The target is a mycothiol-dependent enzyme of the maleylpyruvate isomerase family from Nesterenkonia, or possibly one domain of it. Its site is built from helices and loops, and mixes aromatic and aliphatic side chains with charges of both signs.

Target sequence: MIDYLSTLTLLQQEFAASLEDADPHQPVPSCGGWTVGDLAEHLGGVHVWAAAQCRRDGTRVSDSPADVEATSAVARYRSRAQLLQQTLHELPADQPCDTLDDQGQNGNNTVSFWHRRQTHETLIHLWDLRTALHVPGPVAEAAVWADGIDEVVNFFYPRQVRVNRISPLRAGVMFNAEDVQRRWVIGSPAGQPSASLTGSAEDLALTLWGRGRGENLHMTGDRTAVLELRETAVTP

The starting design, a 79-residue minibinder: SVTQEDVEEMRRAIREFEREVDAMPRFELWKAPAKLSMLAYELSRMRRAAAGDPELSRQLDALADELNRIKNKIFNRMF

Folding the sequences together gives this model.
Amino acid sequence: MIDYLSTLTLLQQEFAASLEDADPHQPVPSCGGWTVGDLAEHLGGVHVWAAAQCRRDGTRVSDSPADVEATSAVARYRSRAQLLQQTLHELPADQPCDTLDDQGQNGNNTVSFWHRRQTHETLIHLWDLRTALHVPGPVAEAAVWADGIDEVVNFFYPRQVRVNRISPLRAGVMFNAEDVQRRWVIGSPAGQPSASLTGSAEDLALTLWGRGRGENLHMTGDRTAVLELRETAVTP
Amino acid sequence: SVTQEDVEEMRRAIREFEREVDAMPRFELWKAPAKLSMLAYELSRMRRAAAGDPELSRQLDALADELNRIKNKIFNRMF
């Protein structure tokens, strides 16, 4: 349904273009304590790491010769983005590799896991960058933002519980994405949520990632359930 | 073969690694998985070599659990 590789390419291109016009020392409020330069180092580094996970070569996570020679943060980011794109295009999507899915509980221990994971990593951090620059956020289809909600609800939240970072949410919260006509319930019990949040897929996804936007959502039901959700690390 | 001293050396390496992870700025955490992978590889080798020794195996299994805990710490901070 979603062409993750094409989407990732466009998001990476937009991230690099936004970096070209940025002061690398400018703060990124949504990533407390970071500058734009720190954000670029983080995202580019995660691209390098994801490529190593795909190749099962985690011991070789290091700067490439091109990274060492890079004269700017944007040149370094472009080099790292290109490395990830080359890796993802070279390897079969169904090839086994290292992922974040502990022992394959969801059957997602293939290169295709990184197609999705890197798309959403790039989308959220592109939003962080463009917000810091006071310009309009990423241009992404509502379906891509909706897929990001799905990733949190169906992969990250269960993982955070499984790895004992959080206890299960005591109440369920329904997410209604009006622009894509889709619904999810995070927490328990499924199918009997105590509260609902309604809005765009973008605002719902950003809320799940702790980037605010709750003021753009319409809440019904148990306010305590929504507050618990906002205070719980449902994402890494 | 694997000795008790080898196990203690691995335990020290894992503890030092965790201290390094705790000290890393979040934007540099993407570098931590490389050392994690090196330790996991060596620990896997030691577990295979010690398979005939129940006590060393128990200790190495506990170290594998500890390394997995550190892995989850890294990944819970990295995104």

All structures and outcomes here are computed, and none has been checked by experiment.

The binder starts with two helices against the target. On helix 2, Arg26 and Phe27 rest on target Trp34, while Trp30 lies among target Glu41, Val48, Val61 and Arg80. On helix 3, Lys71 pairs with target Asp102, and Asn76 hydrogen-bonds to target Arg159. Binder Phe75, Met78 and the terminal Phe79 gather around target Trp49.

Round 1 tries P33Q, which, per the model, probably enhances recognition of the target. Binder Pro33 only leans on target Trp49, whereas glutamine also hydrogen-bonds to it and reaches target Gly58 and Val61. The longer, polar side chain plausibly fills this spot better, and removing a proline may also ease the helix. The edit is carried forward.

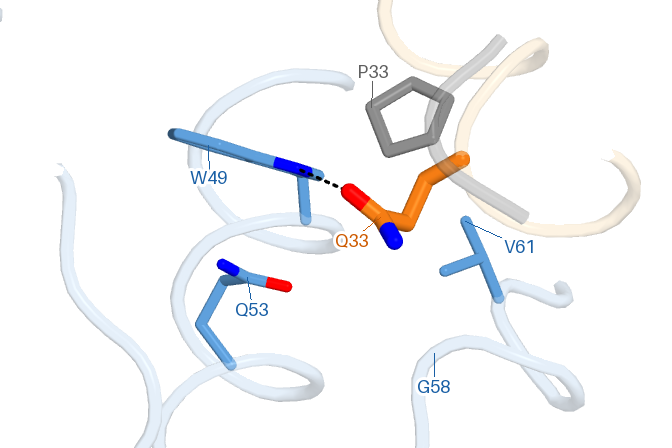
P33Q, with the old side chain in gray, the new one in orange, and target Trp49, Gln53, Gly58 and Val61 in blue. These views use one predicted model apiece and draw its polar contacts as dashes; the text counts only contacts that most of the models share.

Carrying F27L/A34E/F79R in round 2, the binder forms a weaker predicted interaction than the best design so far. The pose shifts. Binder Arg79 gives up phenylalanine's contacts with target Trp49 and Leu100 and, despite a hydrogen bond to the backbone of target Pro236, sits near the like charge of target Arg211. Binder Leu27 loses target Glu41, and binder Glu34 only grazes the surface. Any of the three may contribute, and none is kept.

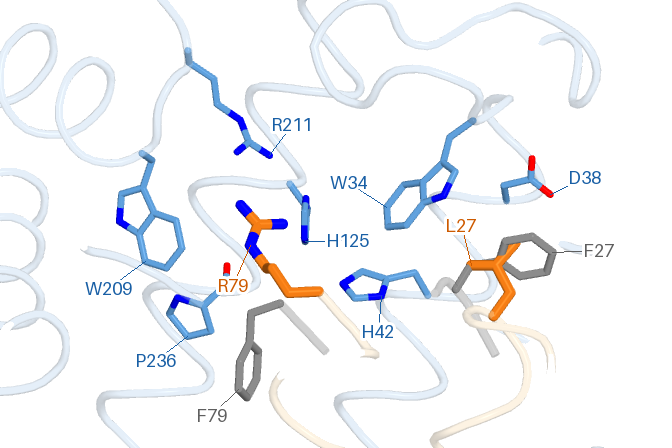
F79R and F27L, with target residues including Trp34, Asp38, Arg211 and Pro236.

In round 3, the K31H variant is predicted to bind far less well. Lysine and histidine alike hardly reach target Glu41. Elsewhere, binder Lys71 loses its salt bridge to target Asp102, but new hydrogen bonds appear, so the contacts do not explain so large a drop. The binder keeps Lys31.

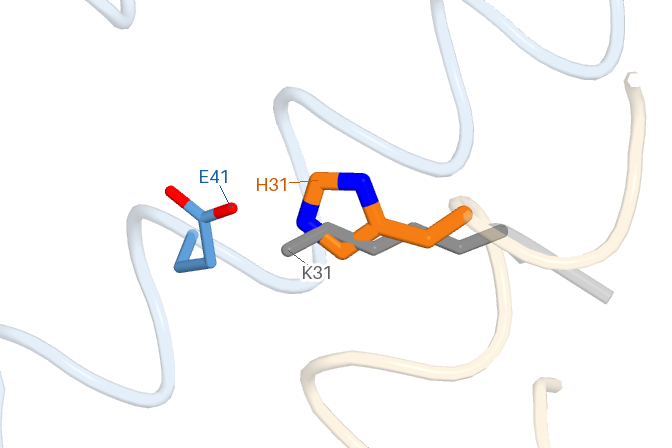
K31H beside target Glu41.

Round 4 brings R26F/F27R/F75Q, which, according to the structural model, greatly decreases binding. The variant cannot be placed reliably, so only the old contacts can be read. Binder Arg26 and Phe27 cover target Trp34, and binder Phe75 lies on target Trp49 and Leu100. Making both phenylalanines polar may weaken the hold of both helices, though the edits cannot be separated. All are dropped.

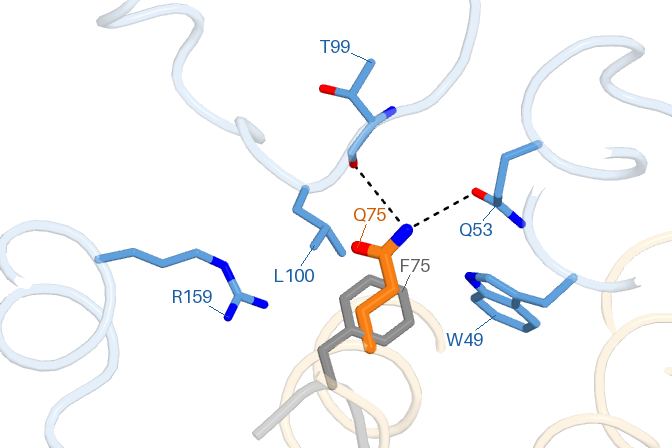
F75Q, with target Trp49, Gln53, Thr99, Leu100 and Arg159.

Round 5 tries N72T, and per the model it probably impairs recognition severely. Binder Asn72 rests against target Val163, while threonine only brushes target Arg159, and binder Asn76 loses its backbone hydrogen bond with target Arg165. A side chain that branches so near the backbone may lack the reach needed here. The edit is discarded.

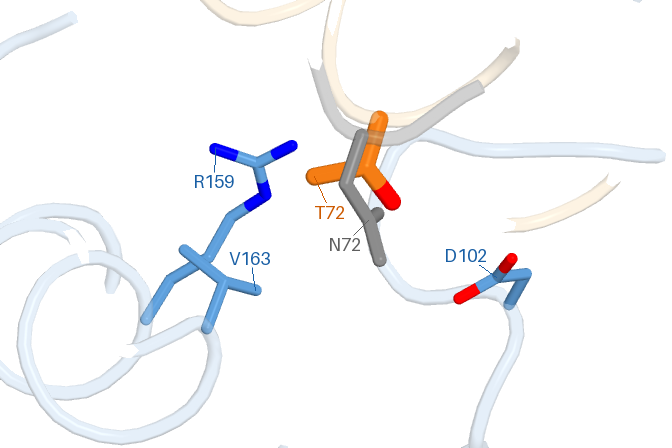
N72T among target Asp102, Arg159 and Val163.

With A34V/N76L in round 6, the computed interaction is far weaker than that of the best design so far, and no dependable pose emerges. Leucine cannot make the side-chain hydrogen bond that binder Asn76 offers target Arg159, and valine adds bulk where binder Ala34 meets target Thr59. Either could be responsible, and neither is retained.

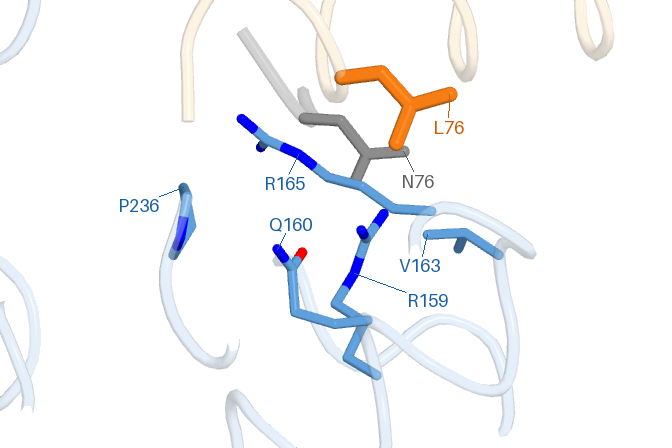
N76L, with target Arg159, Gln160, Val163, Arg165 and Pro236.

In round 7, predicted binding of the K31Y/F75Y/F79H variant is heavily impaired. Its placement is uncertain. Binder Phe75 and Phe79 both touch target Trp49 and Leu100, and adding polar atoms to such a patch is costly unless they find partners. That is one possible reading, since binder Lys31 changes too. The set is rejected.

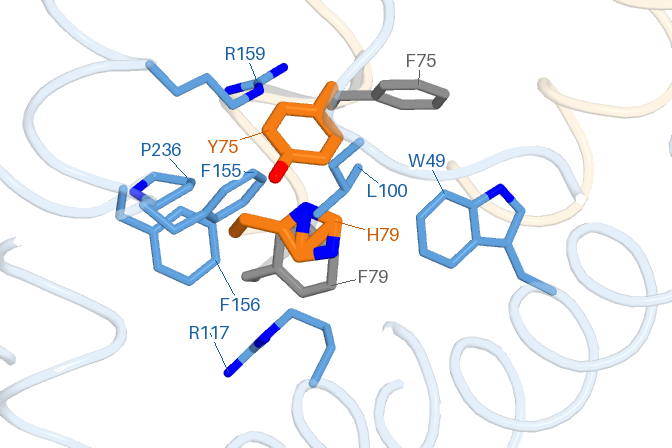
F79H and F75Y laid onto the earlier design's pose, near target Trp49, Leu100, Phe156 and Pro236.

Round 8 brings F27H/F75I, which, according to the structural model, increases binding. Binder His27 keeps the ring contacts with target Trp34, Asp38, Glu41 and His42 and adds a hydrogen bond to Asp38. Binder Ile75 leaves target Trp49 but stays on target Leu100, a natural partner for an aliphatic side chain. Polar contacts elsewhere come and go, so neither edit can claim the gain alone. Both are carried forward with P33Q.

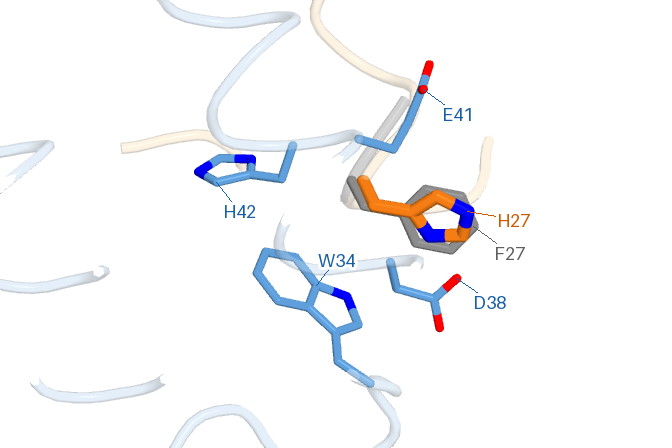
F27H, with target Trp34, Asp38, Glu41 and His42.

Round 9 tries H27D/Q33A/I75V, which the model suggests sharply impairs recognition. Binder Asp27 puts a negative charge beside target Asp38, where histidine has a hydrogen bond. Binder Ala33 no longer reaches target Gly58 or Val61, although binder Val75 keeps target Leu100 and gains neighbors. Repulsion and lost packing are both plausible causes, and the edits are set aside.

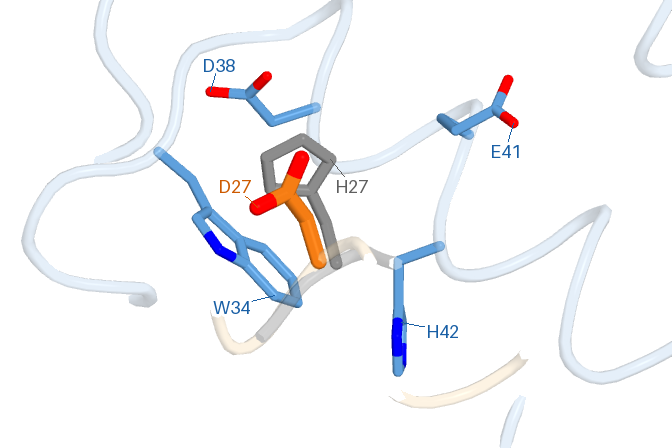
H27D, with target Trp34, Asp38, Glu41 and His42.

Carrying E28R/N72E/N76D in round 10, the binder forms a stronger predicted interaction than the best design so far. Binder Glu72 turns a hydrogen bond with target Arg159 into a salt bridge and stays on target Val163, though it lies near the like charge of target Asp102. Binder Asp76 trades its hydrogen bond to target Arg159 for a salt bridge with target Arg165. Binder Arg28 scarcely meets the target, but binder Lys31 and Lys71 now pair with target Asp63 and Asp102, respectively. Better charge matching is the likely explanation, and all three edits are kept.

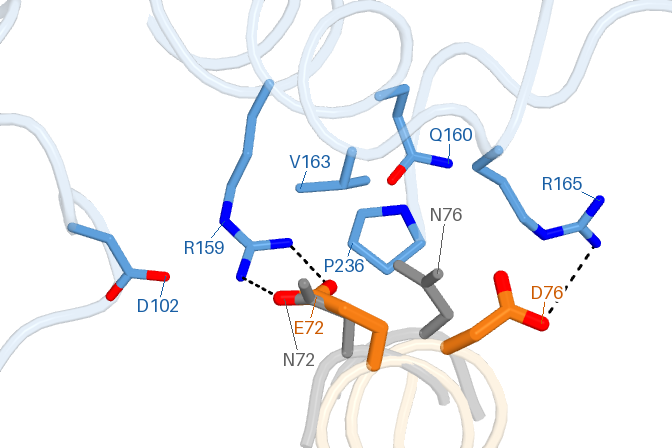
N72E and N76D, with target residues including Asp102, Arg159, Val163 and Arg165.

In round 11, the R26Q/R28H/F79R variant is expected to bind far more weakly, and it has no trustworthy pose. In the best design so far, binder Phe79 nestles among target Leu100, Arg117, Phe156, Trp209 and Pro236. Arginine seems ill suited to a largely nonpolar pocket that already has a positive charge, but the other edits may share the blame. None is adopted.

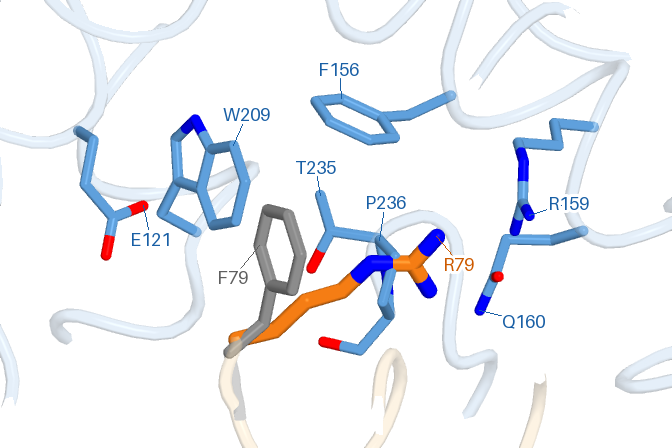
F79R laid onto the earlier design's pose, near target Glu121, Phe156, Trp209 and Pro236.

Round 12 brings W30G/A34G, which, according to the structural model, greatly decreases binding. The binder's position can no longer be predicted with confidence. Its Trp30 hydrogen-bonds to both the side chain and backbone of target Glu41 and lies against target Gly45, Val48, Val61 and Arg80, while its Ala34 touches Val61. Glycines remove both side chains and may also loosen the helix. The pair is dropped.

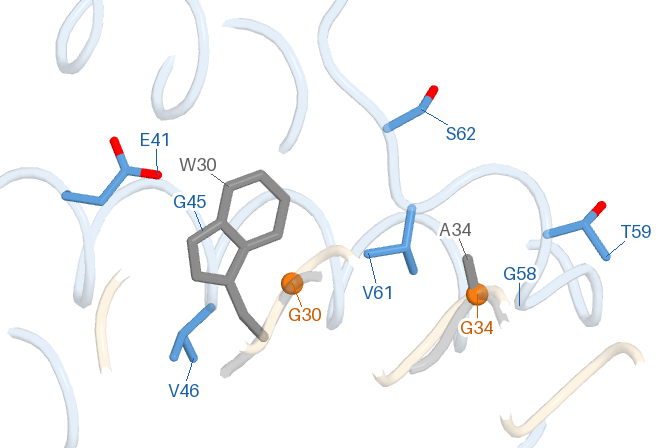
W30G and A34G laid onto the earlier design's pose, near target Glu41, Gly45, Gly58 and Val61.

Round 13 tries R28V, which, per the model, probably leaves recognition intact. Valine settles against target Glu41, which arginine only skims, while binder Trp30 loses its packing on that residue. The positive charge at binder position 28 thus appears dispensable, which hints that the two acidic edits matter more in round 10. With nothing gained, the binder keeps Arg28.

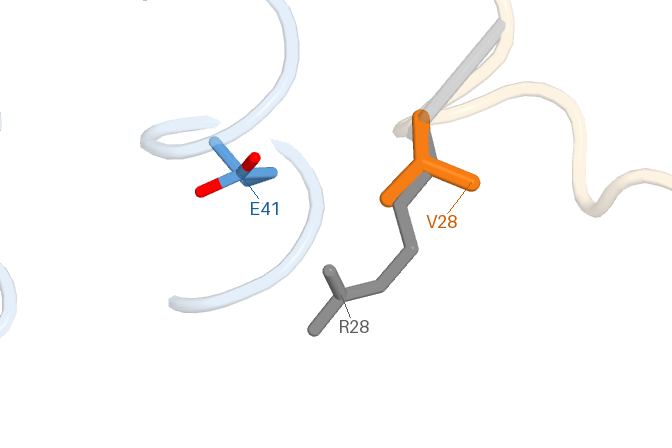
R28V beside target Glu41.

With R26I/K31Y/F79L in round 14, the modelled interaction is far weaker than that of the best design so far. There is no reliable structure to inspect. Tyrosine cannot replace the salt bridge from binder Lys31 to target Asp63, leucine may underfill the pocket around binder Phe79, and isoleucine changes what faces target Trp34. Their shares are unknown, and all are discarded.

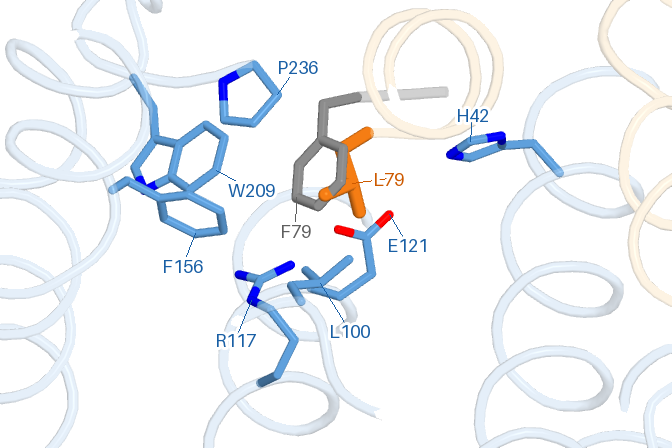
F79L, with target residues including Leu100, Arg117, Phe156, Trp209 and Pro236.

In round 15, predicted binding of the H27F variant is essentially unchanged. The restored phenylalanine loses the hydrogen bond to target Asp38 but still covers target Trp34, Asp38 and Glu41. A flat ring seems to matter more than that bond, so F75I may be the more useful half of round 8, although the background has since changed. Binder His27 stays.

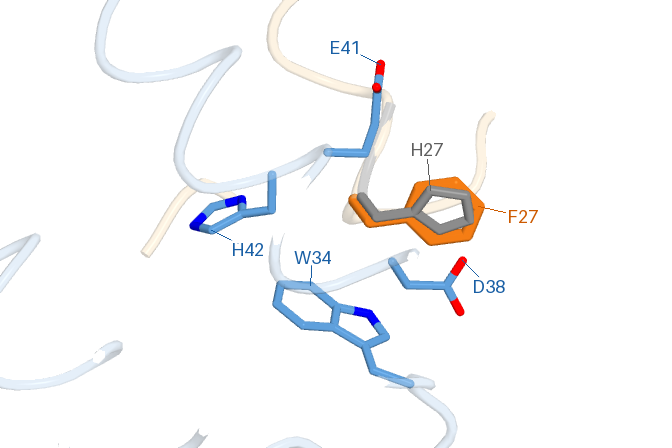
H27F, with target Trp34, Asp38, Glu41 and His42.

Round 16 brings Q33D, which, according to the structural model, decreases binding steeply. Aspartate keeps glutamine's packing on target Trp49 and Val61 and even hydrogen-bonds to target Trp49 and Gln53. However, the salt bridges of binder Lys31 and Lys71 both disappear. Those losses, and perhaps the cost of taking a charge out of water, may outweigh the new bonds. Binder Gln33 remains.

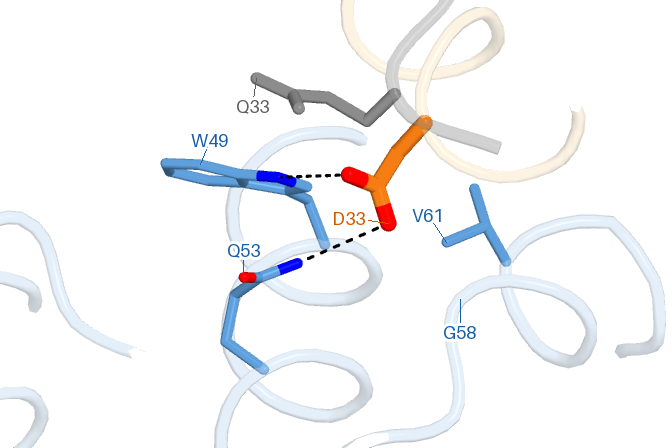
Q33D, with target Trp49, Gln53, Gly58 and Val61.

Round 17 tries K31E, and per the model it probably impairs recognition. Reversing the charge removes the salt bridge to target Asp63 and puts a carboxylate near target Glu41, so this acidic stretch appears to prefer a positive partner. That cannot be the whole story, because histidine fares poorly in round 3, before the bridge exists. The edit is not kept.

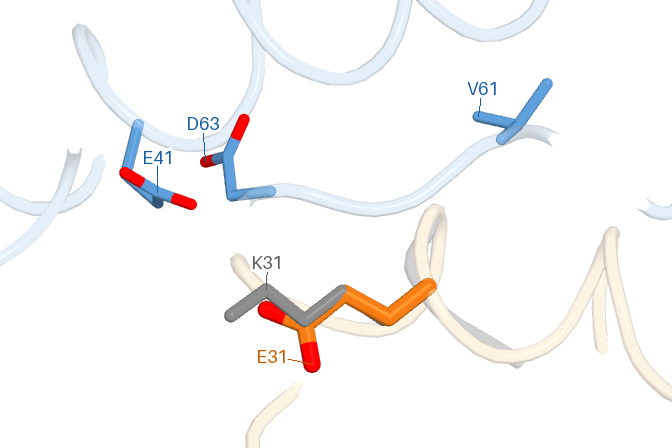
K31E, with target Glu41, Val61 and Asp63.

Carrying A34G/E42T in round 18, the binder forms a predicted interaction that roughly matches that of the best design so far. Binder Gly34 retains only a trace of alanine's contact with target Val61, and binder position 42 has no lasting contact either way. A few contacts elsewhere lapse at little apparent cost. Tolerance of A34G here points to W30G as the main cause of the drop in round 12. Neither A34G nor E42T is adopted.

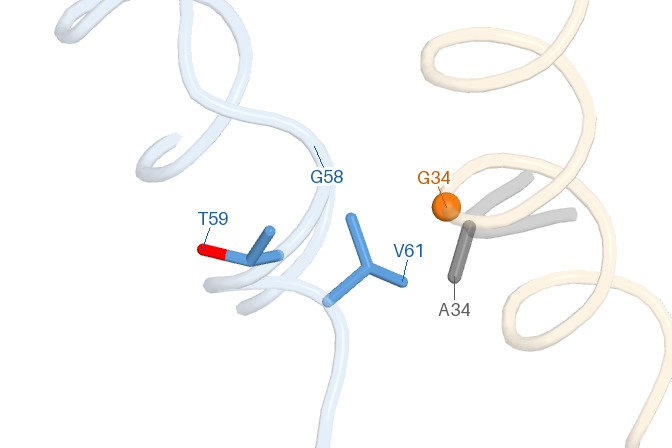
A34G, with target Gly58, Thr59 and Val61.

The best design overall is therefore the one from round 10, which carries F27H/E28R/P33Q/N72E/F75I/N76D. It is predicted to bind far better than the start, and its interface is modelled with confidence.

Final sequence: SVTQEDVEEMRRAIREFEREVDAMPRHRLWKAQAKLSMLAYELSRMRRAAAGDPELSRQLDALADELNRIKEKIIDRMF

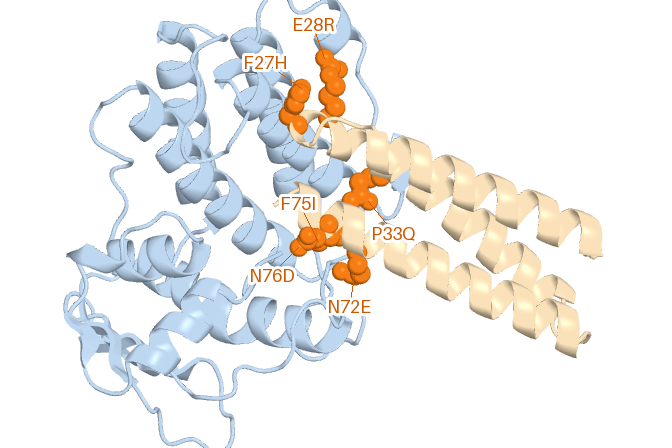
The whole final complex, with the target in pale blue, the binder in pale orange and the side chains that differ from the start as orange spheres.

On the binder's helix 2, the predictions favor tryptophan at 30, spanning the surface from target Glu41 to Val61, and a flat ring at 27, histidine or phenylalanine, over target Trp34. They also favor lysine at 31 near target Asp63, and neutral glutamine at 33 against target Trp49. Binder positions 28 and 42 appear more forgiving, and 34 accepts either alanine or glycine.

Along helix 3 and the tail, they favor charges that complement the target: binder Lys71 facing target Asp102, and binder Glu72 and Asp76 facing target Arg159 and Arg165. Nonpolar side chains complete the interface, with binder Ile75 on target Leu100, binder Met78 on target Trp49, and binder Phe79 in the pocket lined by target Phe156 and Trp209.

The clearest things to avoid in the binder, each tested alone, are histidine or glutamate at 31, aspartate at 33 and threonine at 72. With the weaker evidence of combined edits, the predictions also argue against removing the side chain at 30, placing a charge at 27, putting leucine at 76 or replacing the phenylalanine at 79.